Interviewer: How does a small helical protein grip a surface where oily side chains lie beside histidines and aspartates? It has to cover the former without stranding the polar groups of the latter. Our target is a DUF3194 domain-containing protein from Bacillales.

Its sequence is: MKMGEKLKLEEKLMRFAVPALYNKMVETFSAVNLHPHDVQGTVVKDESGFTVTLRFAADFSTSVSAHISFEQADHPDDEVTRFLDDAARKCKSQLISDYYKMIKL

The starting minibinder is: MIEILIKFLSKINEDIISEEDREKAIKILKKIENGERKPNEDEKFLLYRVLRVLIYEFAQKGDKKKAKEVTKILIKVLKQ

Co-folded model of the target and the binder:
Amino acid sequence: MKMGEKLKLEEKLMRFAVPALYNKMVETFSAVNLHPHDVQGTVVKDESGFTVTLRFAADFSTSVSAHISFEQADHPDDEVTRFLDDAARKCKSQLISDYYKMIKL
Amino acid sequence: MIEILIKFLSKINEDIISEEDREKAIKILKKIENGERKPNEDEKFLLYRVLRVLIYEFAQKGDKKKAKEVTKILIKVLKQ
């Protein structure tokens, strides 16, 4: 084991690490006619839960993040739902904006 | 060449673009290729969403030629 390196938390794919949250995201994004491929979701686990990052836009450079508890990851509540709803609206708005930029070329 | 886009979509890993999205995009592309009709705004937006993932994948793999080719065709389709 390497010692002396600064420990870095590893990002993991949301689909595999937190399947209940991932399924809630899919449901939420589907409600605004988005597919999981419109967003890249990752999490970083810590002692109290997960930092969730959702990336979108043409190059996936735009992101939103929230910290949620382990319980929220297994049983998404109203706070998680509001985060996902807000993220879905921002994602759709950005994709529409990017689409119109492309057709103006 | 619309046919080139259909070939790329047919071969891409389903983990990257779902089978459902690929089938929808291919169906729209075939209608355009056959001259049946121009895509409507919903179809154009779907094609944009799906094909931008394909462009990103080619760019990530370093295949800049395919990324540029898909981009060029996509712009042409969206401007119909």

Designer: All structures and binding outcomes here are computed predictions, not measurements. The binder's third and fourth helices lie against a target helix bearing L95, Y99 and M102. The third also reaches target D38 and F60, while a binder loop and the second helix meet target H37 and H35. Each variant is built on, and compared with, the best design so far, the incumbent.

Interviewer: I'd welcome your opinion on whether Y48L pushes affinity up or down.

Designer: Down, in the prediction. Binder Y48, in the third helix, rests against target D98, Y99 and M102. With leucine, no reliable bound arrangement emerges. The smaller, branched side chain probably cannot cover what the ring does.

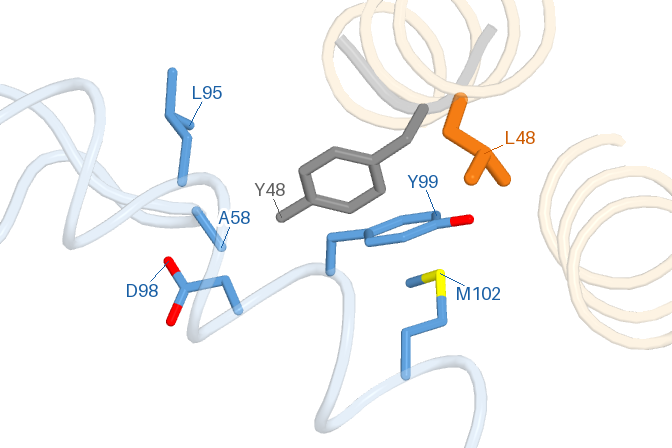
Y48L laid onto the earlier design's pose, with the old side chain gray, the new one orange, and target residues, including Y99 and M102, blue. Here and below, any dashes link polar atoms that lie close in one sampled model; only those that persist from model to model count as bonds in the text.

Interviewer: Does K44E impair binding?

Designer: Yes, predicted binding is impaired. Binder K44, one helical turn earlier, lies along target Y99, and the glutamate variant has no trustworthy pose. Lysine's long, positively tipped chain may suit that ring better than a shorter acid.

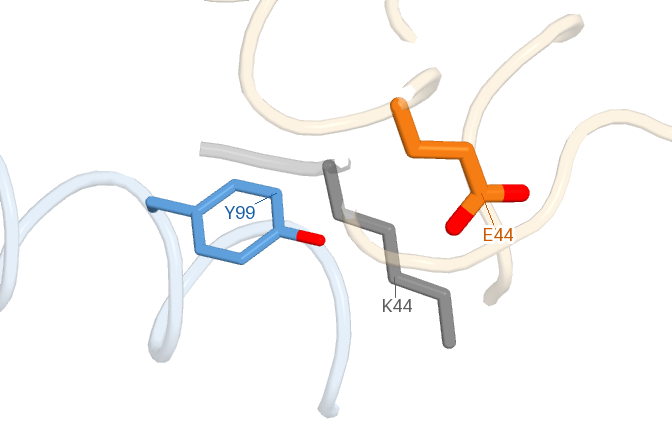
K44E beside target Y99.

Interviewer: Is R49K something I'd regret ordering?

Designer: Probably; modelled binding gets worse. Binder R49, in the third helix, forms a salt bridge with target D38. Lysine keeps the charge, yet the binder's placement becomes uncertain, suggesting that arginine's reach or broad, flat tip matters too.

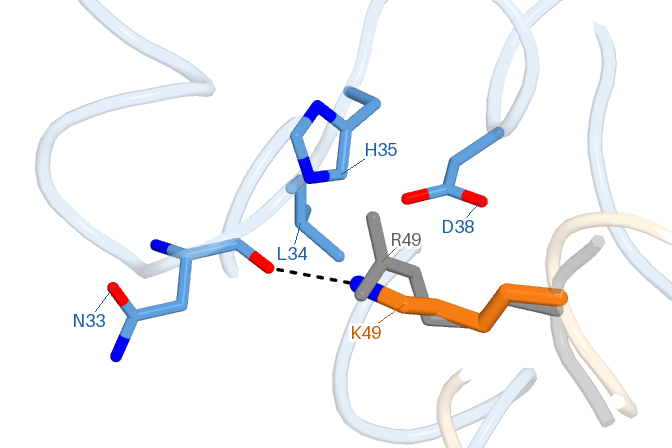
R49K with target N33, L34, H35 and D38.

Interviewer: Any binding benefit from D21Y?

Designer: Yes, a large predicted benefit, and this becomes the incumbent. In the binder's second helix, D21 touches target H35, whereas tyrosine spans both H35 and H37. Binder R49 also gains contact with target L95. An aromatic face plausibly gives the histidines more to rest against than a small carboxylate can.

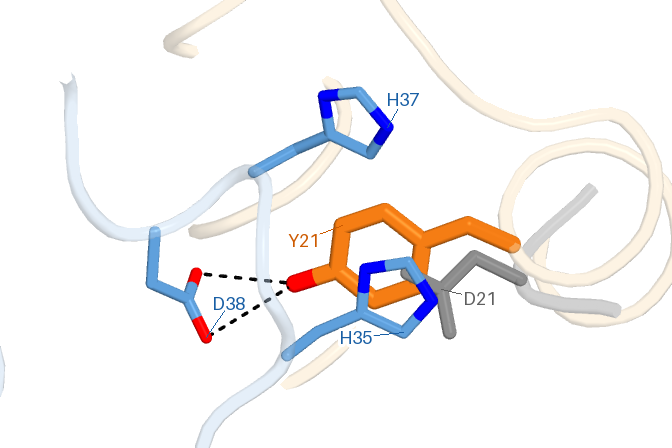
D21Y with target H35, H37 and D38.

Interviewer: Should Y21K with K44R go into the affinity-maturation round?

Designer: No; the pair is predicted to undermine binding severely. Binder K21 leaves the histidines and only grazes target N33, while binder R44 hardly reaches target Y99. Other contacts shift, and the salt bridge from binder D15 to target R15 disappears. Losing the tyrosine is a likely contributor, but the replacements' effects cannot be separated.

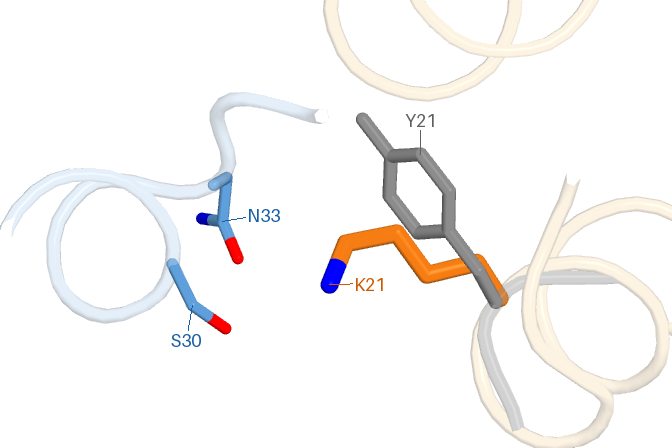
Y21K near target S30 and N33, with the old binder laid onto the new pose.

Interviewer: Which way does K79M move affinity?

Designer: Down, as computed. Binder K79, near the end of the fourth helix, touches target I103 and L105 and hydrogen-bonds to the L105 backbone. Methionine keeps only the I103 contact. The end of the target chain may prefer a flexible, positively charged hydrogen-bond donor.

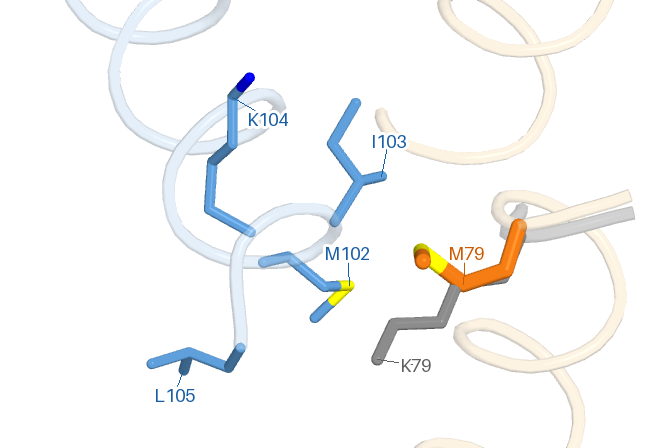
K79M beside target residues M102 through L105.

Interviewer: Does K79Y weaken binding?

Designer: Yes, the predicted loss is large. Tyrosine touches target I103 and hydrogen-bonds to the backbone of target I103 and K104, but, like methionine, it loses L105. The new bonds apparently don't compensate for giving up lysine's charge or fit.

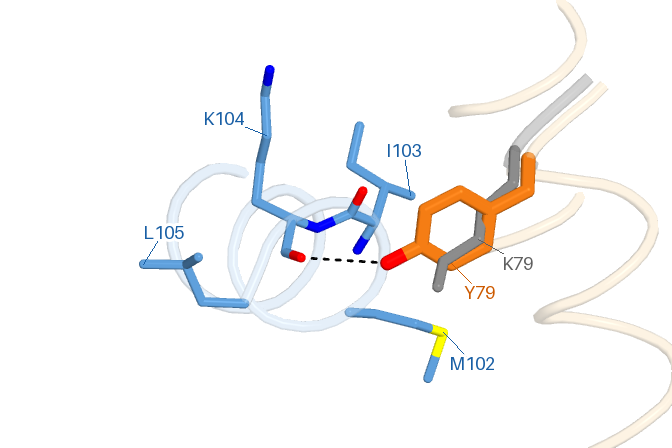
K79Y with target M102, I103, K104 and L105.

Interviewer: Would I regret ordering I75R?

Designer: Not really; predicted binding is about the same, so the incumbent stays. Binder I75, in the fourth helix, contacts target M102. Arginine touches both M102 and L105 and hydrogen-bonds to their backbones, but binder K79 stops resting on L105. The gain and loss may cancel.

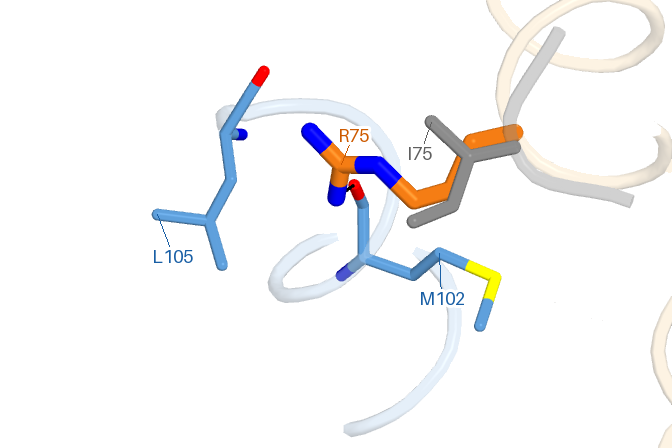
I75R with target M102 and L105.

Interviewer: Is anything gained from L78M?

Designer: Nothing. It's a major predicted liability. Either side chain at this fourth-helix position meets target Y99, M102 and I103. Elsewhere, binder K79 loses target I103, and binder R49 gains a bond to the backbone of target N33. The contacts explain little, though leucine's branched shape may fit better than flexible methionine.

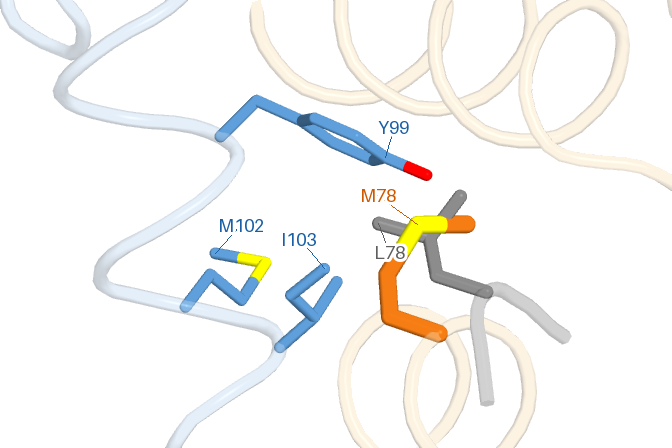
L78M against target Y99, M102 and I103.

Interviewer: Does V53F belong in the maturation round?

Designer: No; computed binding falls sharply. Binder V53, in the third helix, sits against target F60, while phenylalanine meets target H37 instead. Binder R52 loses its contact with F60 and its bond to the backbone of target D38, and binder D15 loses its salt bridge. The larger ring seems to crowd its neighbours.

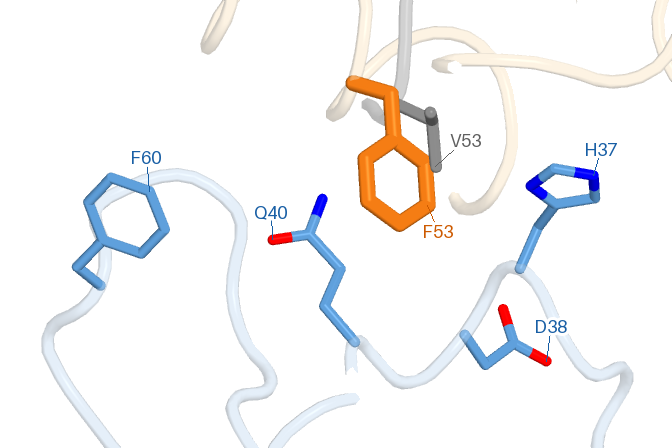
V53F among target H37, D38, Q40 and F60.

Interviewer: What's your view on D15E together with R52S: affinity up or down?

Designer: Far down, the prediction says. In the binder's loop, E15 preserves the salt bridge to target R15. In its third helix, R52 hydrogen-bonds to the backbone of target D38 and A57 and lies against A58, F60 and L95, whereas serine makes no lasting contact. That points toward R52S, although this variant doesn't isolate it.

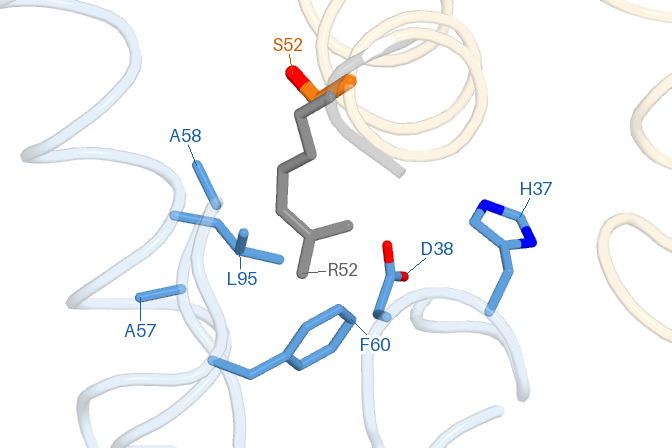
R52S with target residues including D38, A57, A58 and F60.

Interviewer: Does R52Y on its own impair binding?

Designer: Yes, modelled binding is badly impaired, and no dependable pose remains. Tyrosine is large, but presumably cannot reproduce the way arginine donates hydrogen bonds to separate stretches of target backbone.

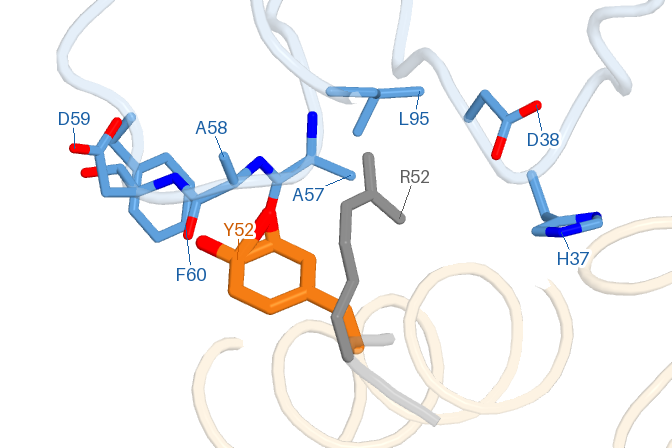
R52Y with target residues including D38, A57, F60 and L95.

Interviewer: Is T71L an order I'd regret?

Designer: Probably; binding is expected to worsen. Threonine and leucine at this fourth-helix position both merely brush target M102, so the contacts don't explain the decline.

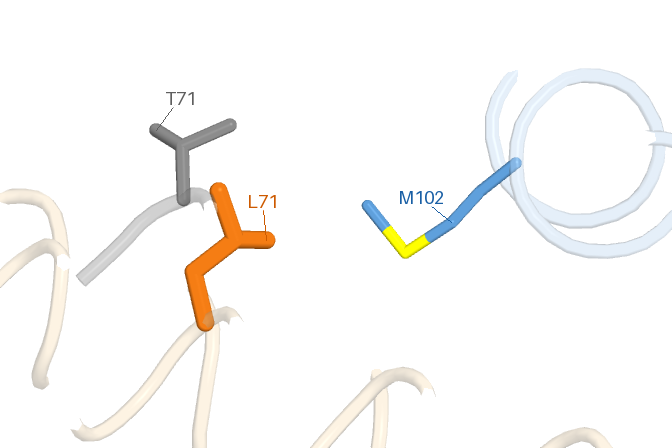
T71L near target M102.

Interviewer: Any benefit from I12L combined with N13D?

Designer: Yes, a predicted benefit, and both join Y21 in the incumbent. Neither binder loop position holds a steady contact with the target before or after, and binder R52 even loses its contact with target L95. An effect on loop shape is conceivable, but the interface offers no explanation, and neither replacement can take sole credit.

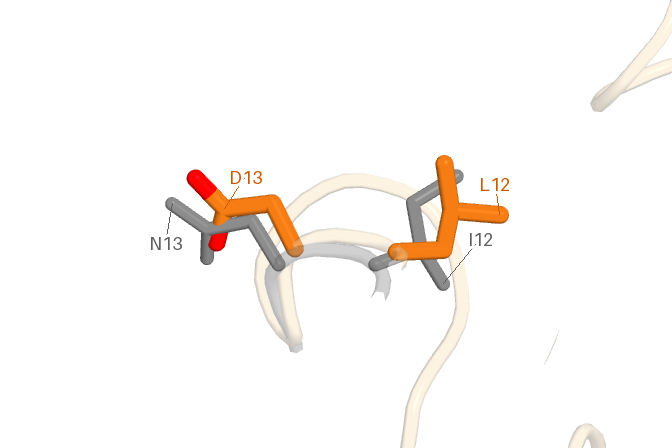
I12L and N13D, with no target residue close enough to be drawn.

Interviewer: Should E41D plus K79Y go forward into maturation?

Designer: No; together they greatly weaken predicted binding. Binder E41, in the third helix, hydrogen-bonds to target Y99, which the shorter aspartate scarcely reaches. Binder Y79 contacts target I103 and bonds to its backbone but loses L105, while binder R52 regains target L95. K79Y alone is already costly in the earlier background, so the share due to E41D is unclear.

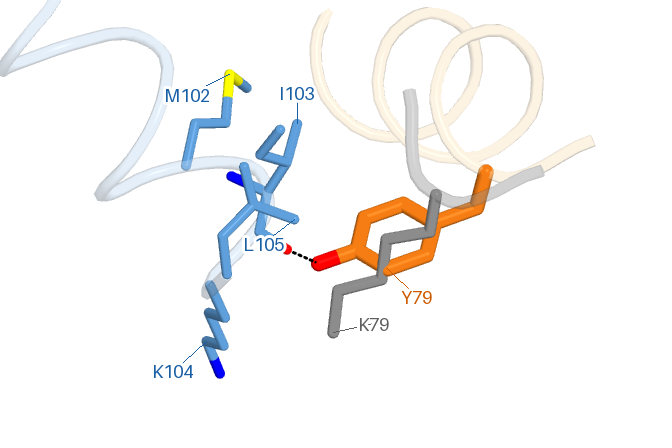
K79Y alongside target M102, I103, K104 and L105.

Interviewer: Would you expect Y48F to raise or lower affinity?

Designer: Raise it, by the prediction, and F48 enters the incumbent. Phenylalanine keeps the contacts with target D98, Y99 and M102 and adds A58 and L95. Without the hydroxyl, which is costly to bury, the ring may settle further into this largely nonpolar patch. Hydrogen bonds also appear elsewhere, linking the binder's S18 backbone, E20 and Y21 to target H37, H35 and D38, respectively.

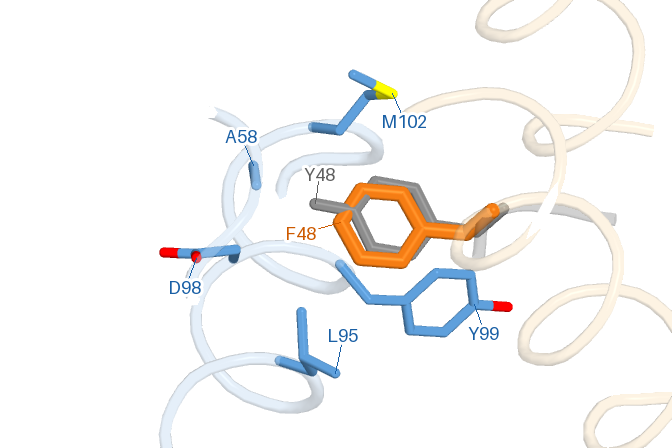
Y48F with target A58, L95, D98, Y99 and M102.

Interviewer: Does F48N hurt binding?

Designer: Yes, predicted binding drops steeply. The ring's broad contact with the target gives way to a small polar amide, and the binder can no longer be placed reliably. Taken with the leucine and tyrosine results, this suggests a site that prefers a wide, nonpolar aromatic face.

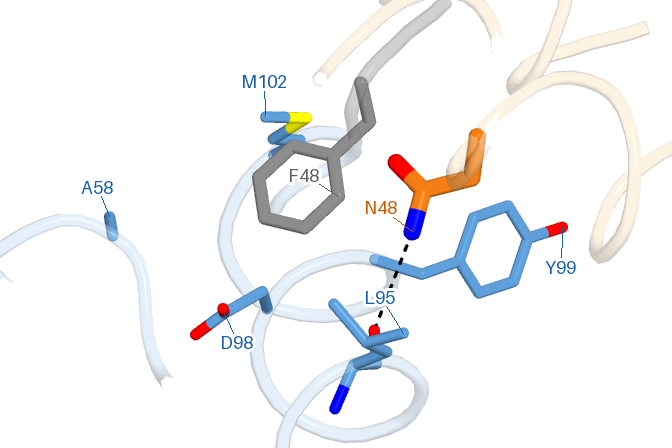
F48N among target A58, L95, D98, Y99 and M102.

Interviewer: Would I regret ordering K44E on this incumbent?

Designer: Probably; computed binding gets much worse. Binder K44 still lies against target Y99, and glutamate again leaves no convincing pose. Seeing this in both backgrounds supports a need for lysine's length, its charge, or both.

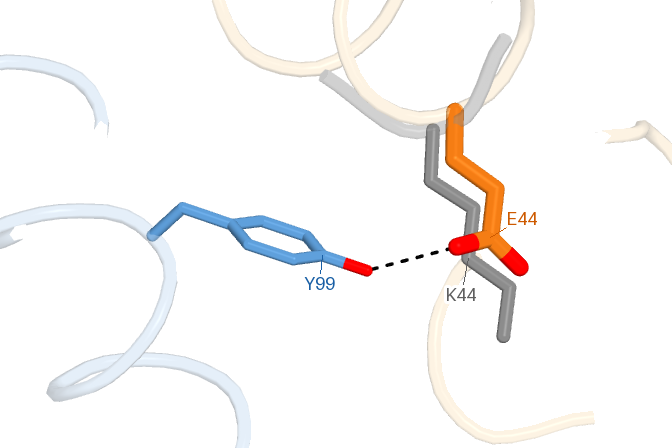
K44E next to target Y99.

Interviewer: Which design comes out best overall?

Designer: The one carrying I12L, N13D, D21Y and Y48F. It is predicted to bind far better than the start, with a confidently modelled interface.

Its sequence is: MIEILIKFLSKLDEDIISEEYREKAIKILKKIENGERKPNEDEKFLLFRVLRVLIYEFAQKGDKKKAKEVTKILIKVLKQ

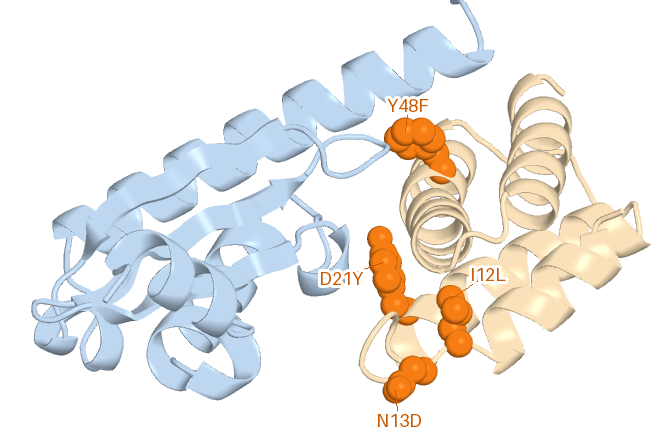
The whole final complex, with the target pale blue, the binder pale orange and the side chains that differ from the start as orange spheres.

Interviewer: So what does this target want from a binder?

Designer: The predictions favor aromatic rings in particular places: phenylalanine at binder position 48, against the target helix bearing L95, Y99 and M102, and tyrosine at binder position 21, across target H35 and H37. They favor keeping binder R49 for its salt bridge to target D38, and binder R52 for its bonds to the target backbone. Around target Y99, they prefer binder K44 and the branched L78, with binder E41 and F45 also in contact. Binder position 53 does better with a compact valine beside target F60, and position 79 with lysine, although in the final model that lysine touches only target I103. The binder's loop benefits from L12 and D13 as a pair, for reasons unknown.

The predictions argue against removing the ring at binder position 48, putting an acid at 44, replacing either arginine, adding bulk at 53, or using leucine at 71 or methionine at 78. Extra hydrogen bonds near the end of the target chain bring no predicted gain in these variants, so weigh each new contact against whatever it displaces.